# Designing a nanobody against a DUF4286 domain-containing protein from Porphyromonas macacae

Target sequence: MILYNTSFFIEKSLEQEFIDFYEKHLLSLIQAESLFEKFAMFRITTQHDPEMAGYALHLYVRNREILGEYIERIQPEFAEVLSKRFGERVLSFSTEMEQI

Starting nanobody, numbered sequentially along the chain: QVQLQESGGGSVQAGGSLTLSCAASGYSFRLRIYGWFRQAPGKENEGVAAIHVLFNTTTYADSVKGRFTISRDNAKDTVYLRMNSLKPEDTAIYYCASKSANPYAGDEYDYWGQGTQVTVSS

Backbone model:
């Protein structure tokens, strides 16, 4: 099992817009592809900057071949849609983790 | 749009110190990487130091490690370069620049200040 985490950092003033955008647009993209064993979005509670909000999207994939399909095909669309709405006001980066 | 304004340049004797400032205006100061670059006459532009503002992580060129310190002030949207133990070879025009911190953005610095002269005499 592979966990692919994508962290998002956004100015606090845009937090609700980001949550609404995720729920209305990004969630359906994740659900439509049937690549994931499970997924969840988490709010990062240990962020010390009071002007920023952090979120973590956990995507559980069976193997590296399926993860490769997400990274090559779906994640660029995800990034494009996010960039069109928020531009440089959302930072994201990803971490790949293997279950031990 | 991001705009960058350097200040704090000038002349100093070798072994002296200067602090450069880069005031940023525009949006998302915390979501960018800022770098200091320098260009001496007849030489290529050289990266000196960089800071990831959100995580407060820094990198330095080998030629300045231990002498220069990059820092930021989130309340003033400003990045600093504290330069200690200055040498004549540090003489250059110093530029502030910024780029997106997103890994999917290009790796190039896309906003540049106009530069500030630093002159170190023997």
């Amino acid at each position: 099992m592979i966990l692919y985490n994508t962290s998002f950092f956004i100015e606090k003033s845009l937090e609700q817009e980001f949550i609404d955008f995720y729920e209305k647009h990004l969630l359906s993209l994740i659900q439509a592809e049937s690549l994931f064993e499970k997924f969840a979005m988490f709010r990062i509670t240990t962020q010390h900057d009071p002007e920023m909000a952090g979120y973590a999207l956990h995507l559980y994939v069976r193997n590296r071949e399926i993860l490769g399909e997400y990274i090559e095909r779906i994640q660029p669309e995800f990034a494009e849609v996010l960039s069109k709405r928020f531009g440089e006001r959302v930072l994201s980066f990803s971490t790949e983790m293997e279950q031990i | 749009q991001v705009q960058l304004q350097e200040s704090g340049g000038g002349s100093v004797q070798a072994g002296g110190s200067l602090t450069l400032s880069c005031a940023a205006s525009g949006y998302s100061f915390r979501l960018r990487i800022y770098g200091w670059f320098r260009q001496a006459p007849g030489k290529e532009n050289e990266g000196v130091a960089a800071i990831h503002v959100l995580f407060n992580t820094t990198t330095y060129a080998d030629s300045v490690k231990g002498r220069f310190t990059i820092s930021r002030d989130n309340a003033k949207d400003t990045v600093y370069l504290r330069m200690n133990s200055l040498k004549p070879e540090d003489t250059a025009i110093y530029y502030c620049a910024s780029k997106s911190a997103n890994p999917y953005a290009g790796d190039e610095y896309d906003y540049w200040g106009q530069g500030t002269q630093v002159t170190v005499s023997s």

All structures and binding outcomes here are computed predictions, not experimental measurements.

## S28R/L54F

The starting design is our reference. It has no reliable placement on the target, so we cannot say what binder S28 in CDR1 or L54 in CDR2 touches. The predicted effect of S28R/L54F is a reduction in binding. Both side chains grow, but the mutant cannot be placed either, leaving no contacts to explain the result.

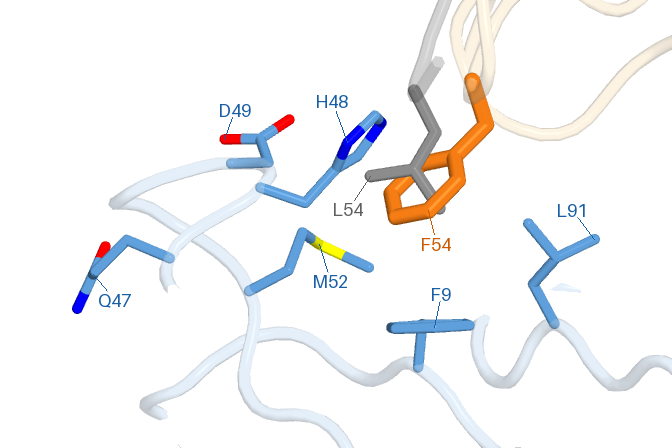
L54F near target F9, M52 and L91, with the old side chain in gray, the new one in orange and target residues in blue. Here and below, any dashes link polar atoms that lie close in one sampled model; the text goes by what most predictions agree on, which may be fewer bonds.

## R30E/L31V/Y104A

This mutant reverses a charge and shortens a leucine in CDR1, and removes an aromatic ring from CDR3, all at positions with no assignable partners. It is predicted to bind less strongly than the reference. Its position also remains uncertain, so the cause is unclear.

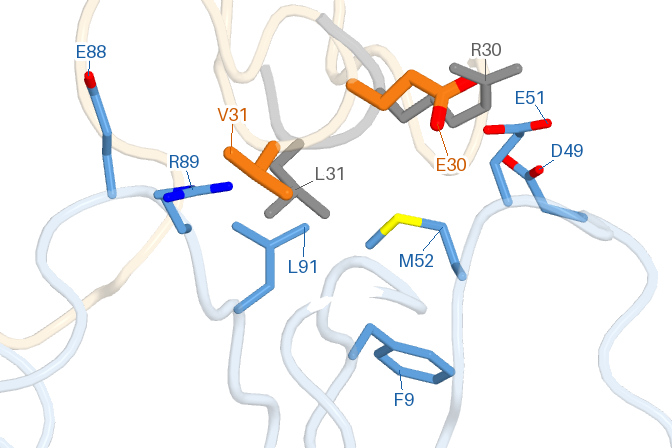
R30E and L31V near target F9, D49, E51, M52 and R89.

## F55I/N102Y

Here CDR2 gives up a ring and CDR3 gains one, again without known contacts for the old residues. In the model, F55I/N102Y weakens binding. No dependable complex emerges, and the two mutations cannot be separated.

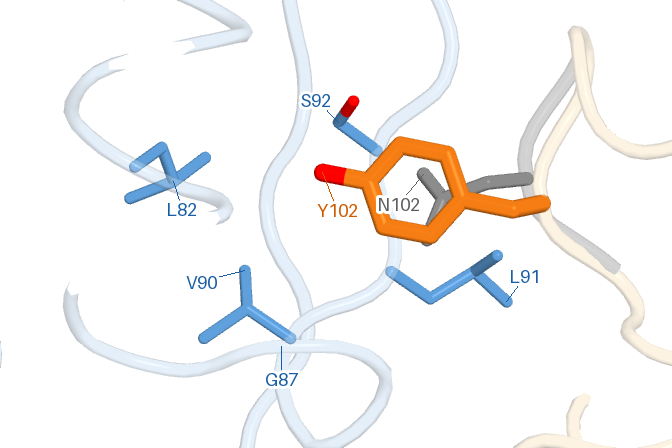
N102Y near target V90, L91 and S92.

## S100H

Binder S100 is a small CDR3 residue, its partners likewise unknown. Carrying S100H, the nanobody is predicted to be a stronger binder, and it becomes the reference.

Now we have an interface to read. H100 hydrogen-bonds to the backbone of target E88 and rests against E88 and L91. Histidine combines a flat packing surface with polar nitrogens, and probably anchors CDR3 where serine is too short to do so.

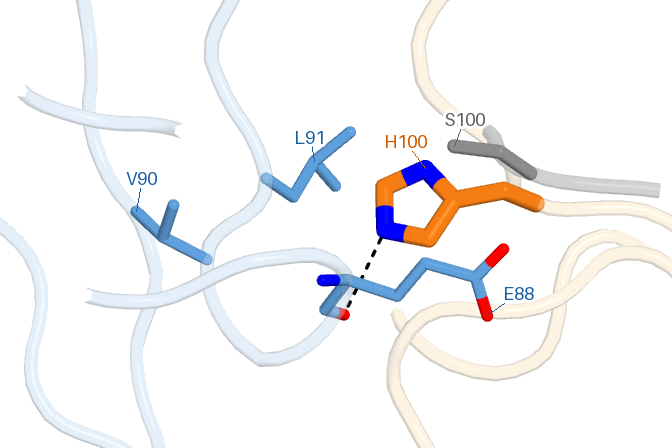
S100H beside target E88, V90 and L91.

## H100T

Threonine replaces the histidine that meets target E88 and L91. The computed effect on binding is a reduction, so histidine stays. The mutant has no well-defined binding mode. Like serine, threonine offers a hydroxyl but apparently lacks the reach and surface of the ring.

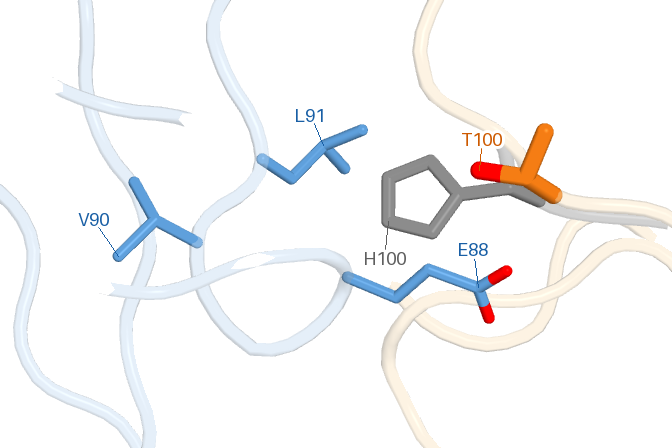
H100T beside target E88, V90 and L91.

## A101V

The next CDR3 residue, A101, lies against target L91. With valine there, the nanobody is predicted to bind far less strongly than the reference, and its placement becomes unreliable. A larger hydrophobe next to leucine sounds reasonable, but valine branches close to the backbone and may crowd L91 or distort the loop.

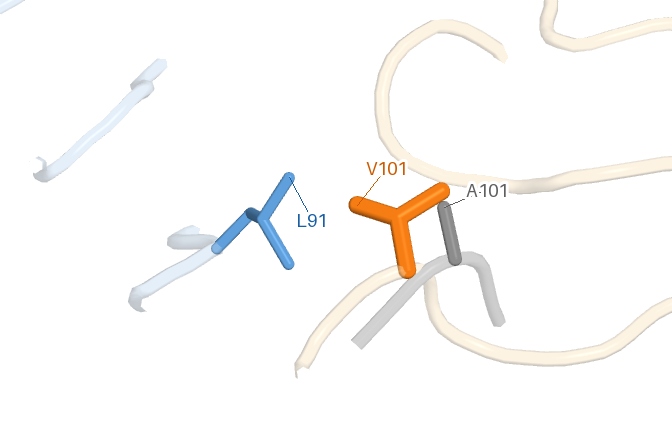
A101V beside target L91.

## F55L/N102K

Binder F55 sits against target F9 and F93, while N102 only grazes target L91 and S92. Together, the mutations weaken predicted binding. The complex is no longer well defined, and either the missing ring or the long, charged lysine could be responsible.

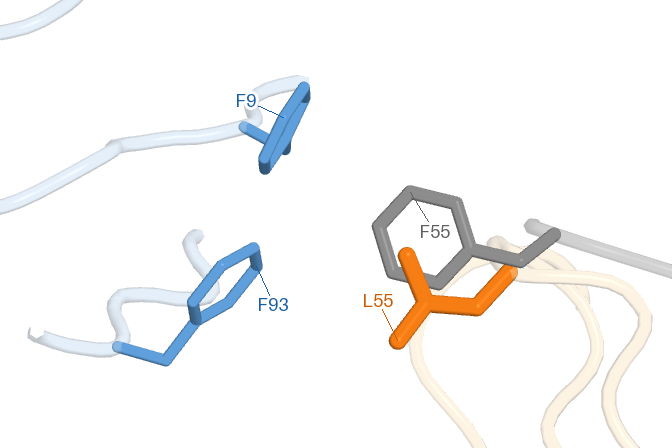
F55L beside target F9 and F93.

## F55L

This mutant changes only the residue facing target F9 and F93. Carrying F55L, the nanobody is modelled as a weaker binder, again without a settled position. The leucine is thus enough to cause a loss, and lysine's effect remains unknown. The two target phenylalanines probably favor a broad aromatic partner over a smaller aliphatic one.

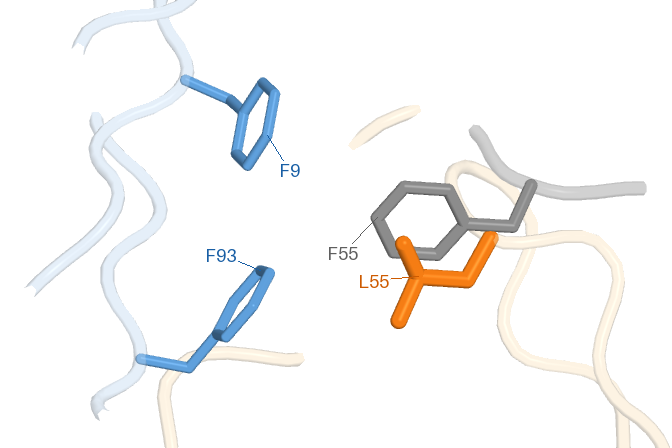
F55L on its own, with target F9 and F93.

## S28Y/H100Y

Binder S28 hydrogen-bonds through its backbone to target E11, and H100 holds target E88 and L91. The predicted effect of two tyrosines is reduced binding, with no trustworthy placement. Tyrosine at 100 keeps a ring but moves the polar group farther out, which may spoil the backbone hydrogen bond. S28Y could equally be at fault.

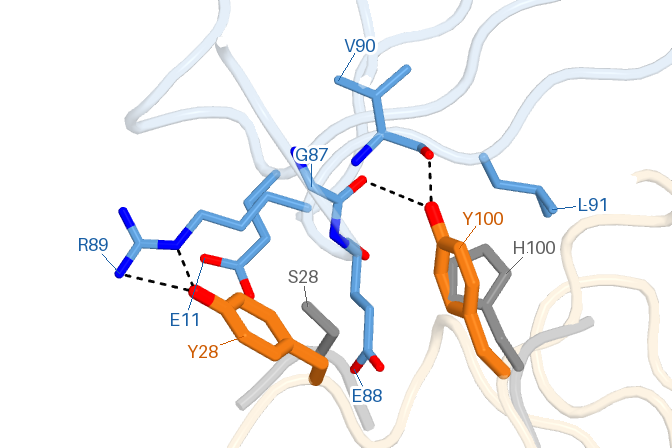
S28Y and H100Y with target E11, E88, V90 and L91.

## N102S

Starting from the S100H reference, serine replaces the asparagine that brushes target L91 and S92. This mutant is predicted to bind more strongly, and N102S is carried forward.

S102 itself makes only a glancing contact with target L91; the gains lie with its neighbors. Binder H100 adds a hydrogen bond to the backbone of target V90, and binder Y104 now leans on target F93 and hydrogen-bonds to the S94 backbone. The smaller side chain probably lets CDR3 settle closer to the target strand.

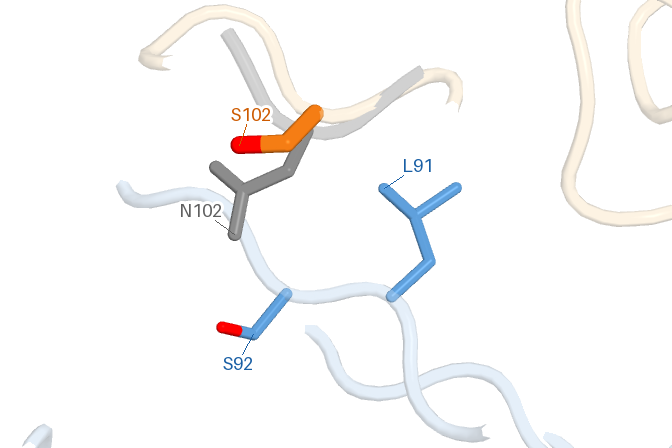
N102S beside target L91 and S92.

## F29L/L54G/Y104G

Binder F29 skims target E11, L54 contacts target F9, and Y104 meets target F93 and S94. Trimming all three greatly weakens computed binding, and no convincing complex remains. The glycines remove packing surface and may loosen CDR2 and CDR3, though no single mutation can be blamed.

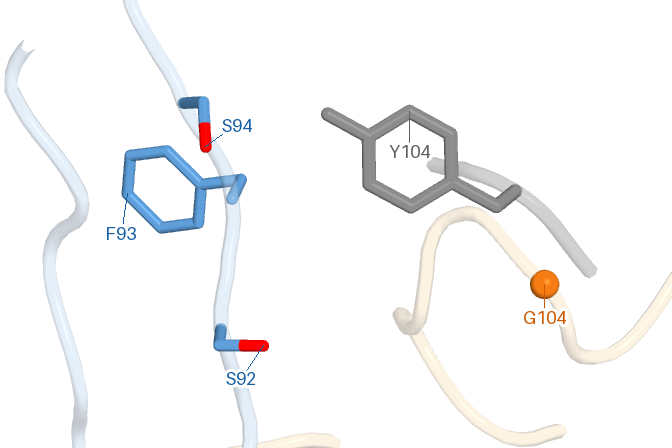
Y104G with target S92, F93 and S94, the mutant superimposed on the reference complex.

## Y27I/L31Y/L54I

Binder Y27 has no consistent partner, L31 nestles among target F9, M52, R89 and V90, and L54 touches target F9. Carrying these mutations, the nanobody is predicted to be a weaker binder, so the reference remains S100H/N102S.

This time we can inspect the complex. Y31 hydrogen-bonds to the target's E11 side chain and the backbones of E11 and R89, I54 shifts to target M52 and L91, and I27 stays unengaged. Binder F55 reaches target H48, and S102 bonds to the target S92 backbone. Against that, binder S28, H100 and Y104 lose contacts with target E11, L91 and F93, respectively. Those losses may outweigh the gains, but the contacts do not settle it.

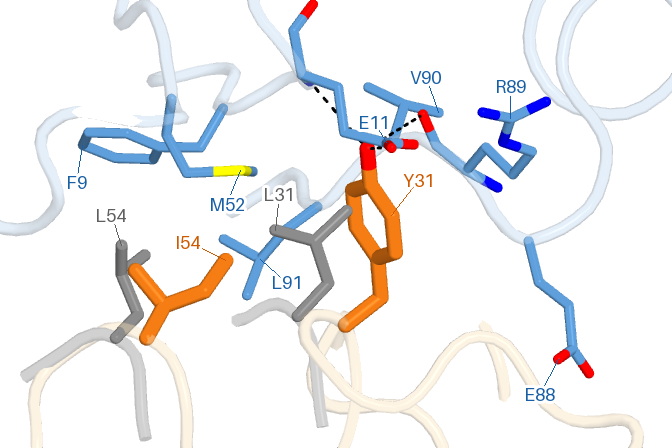
L31Y and L54I among target F9, E11, M52, R89, V90 and L91.

## R32E/L54F/H100T

Binder R32 forms a salt bridge with target E88, L54 touches target F9, and H100 bonds to the target backbone at E88 and V90. The modelled effect of replacing all three is a large reduction in binding, and the mutant cannot be placed reliably. H100T was already unfavorable alone, and R32E would put like charges together, so both grips on target E88 probably suffer. The share due to L54F is unknown.

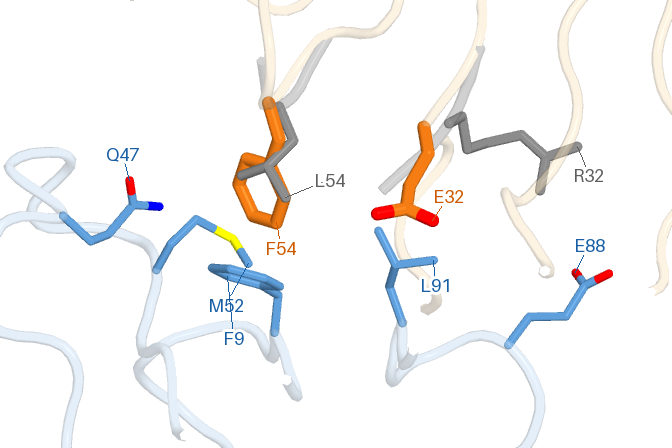
R32E and L54F with target F9, M52, E88 and L91, the mutant superimposed on the reference complex.

## L31Y/H52L/T57E

Binder L31 contacts target F9, M52, R89 and V90. In CDR2, H52 just reaches target L91, and T57 has no regular partner. This mutant is predicted to bind more strongly than the reference, and all three mutations are kept.

Y31 again hydrogen-bonds to target E11 and the R89 backbone, while packing against M52, V90 and L91. Binder L52 and E57 make no persistent contacts. Elsewhere, binder R30 trades packing for a salt bridge with target E51, L54 gains target L91, and S102 bonds to the target S92 backbone. Binder S28 and A101 lose their contacts with target E11 and L91.

Tyrosine looks well suited to this partly greasy, partly polar site. Still, L31Y also appeared in a weaker mutant, so the CDR2 mutations may matter indirectly, and the credit belongs to the set.

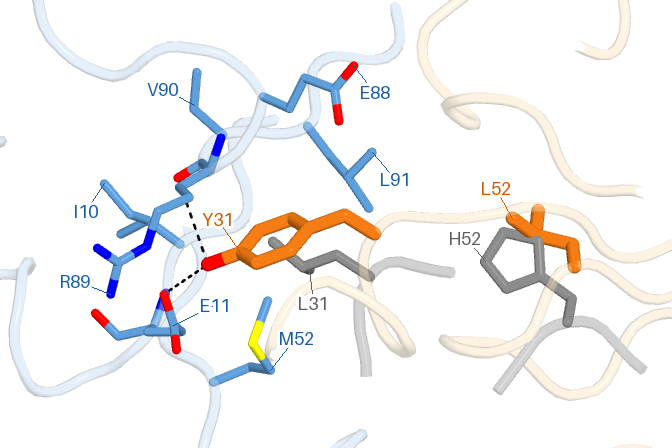
L31Y and H52L with target E11, M52, R89, V90 and L91.

## L54I/Y104S

In the new reference, binder L54 lies against target F9, M52 and L91. Binder Y104 has moved to target Q75 and A79, hydrogen-bonding to Q75. The two mutations strengthen predicted binding, and both are carried forward.

I54 keeps the leucine's partners, while S104 only brushes target S92. Binder R30 regains its packing on target E51, and binder Y27 loses a contact with target R89. These changes do not readily explain the gain. Isoleucine may fit the patch better, or serine may relax CDR3, but neither is tested alone.

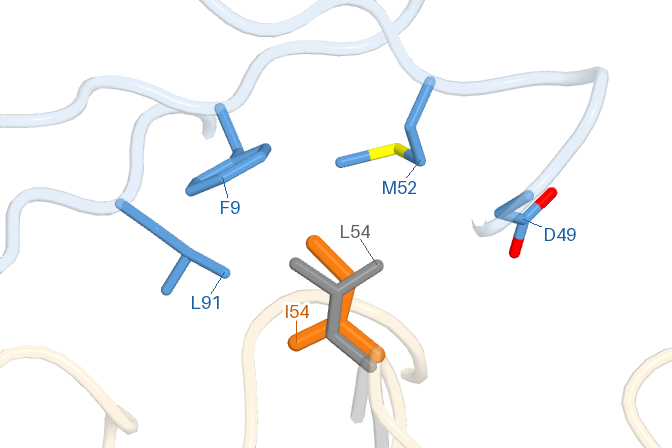
L54I beside target F9, M52 and L91.

## D107E

Binder D107, in CDR3, has no stable contact with the target. Carrying D107E, the nanobody is expected to bind about as well as the reference, which stays unchanged. Glutamate finds no partner either, although binder F55 loses its contact with target H48. Keeping the charge at a position off the interface plausibly changes little.

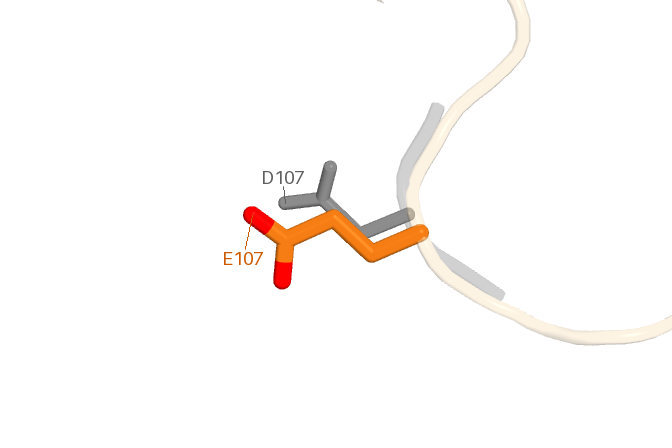
D107E, with no target residue near enough to draw.

## What this target wants from a binder

The best design is L31Y/H52L/L54I/T57E/S100H/N102S/Y104S. It is predicted to bind far better than the start, with moderate confidence in its interface.

Final sequence: QVQLQESGGGSVQAGGSLTLSCAASGYSFRYRIYGWFRQAPGKENEGVAAILVIFNETTYADSVKGRFTISRDNAKDTVYLRMNSLKPEDTAIYYCASKHASPSAGDEYDYWGQGTQVTVSS

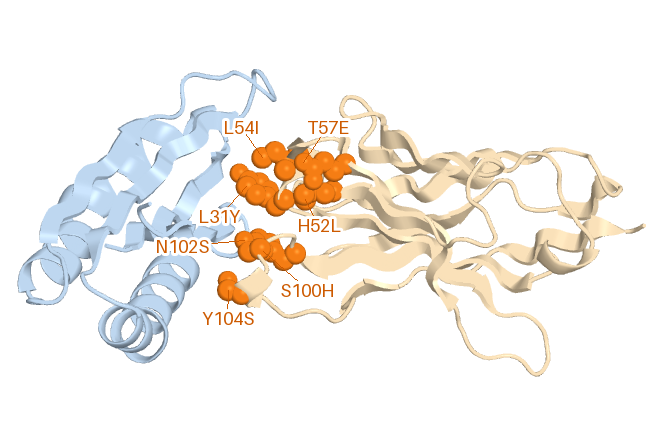
The final complex, with the target in pale blue, the binder in pale orange and the mutated side chains as orange spheres.

The predictions favor hydrophobic cover for target F9, M52, L91 and F93. The binder supplies it with an aliphatic residue at 54, an aromatic ring at 55, and P103 against target F93.

They also favor hydrogen bonds to the target's backbone. Binder H100 reaches target E88 and V90, Y31 reaches target E11 and R89, and S102 reaches target S92. Single mutations support histidine at 100, alanine at 101, serine at 102 and phenylalanine at 55, whereas Y31, I54 and S104 are supported only in combination.

The target's acidic loops appear to suit positive charge, with binder R30 pairing with target D49 and E51, and binder R32 with target E88. Binder D110 sits close to that same E88, a possible repulsion that remains untested.

The predictions argue against short hydroxyl side chains at binder position 100, valine at 101 and loss of the ring at 55. Acids at 30 or 32 and glycines at 54 and 104 also look unfavorable, though each was seen only alongside other mutations.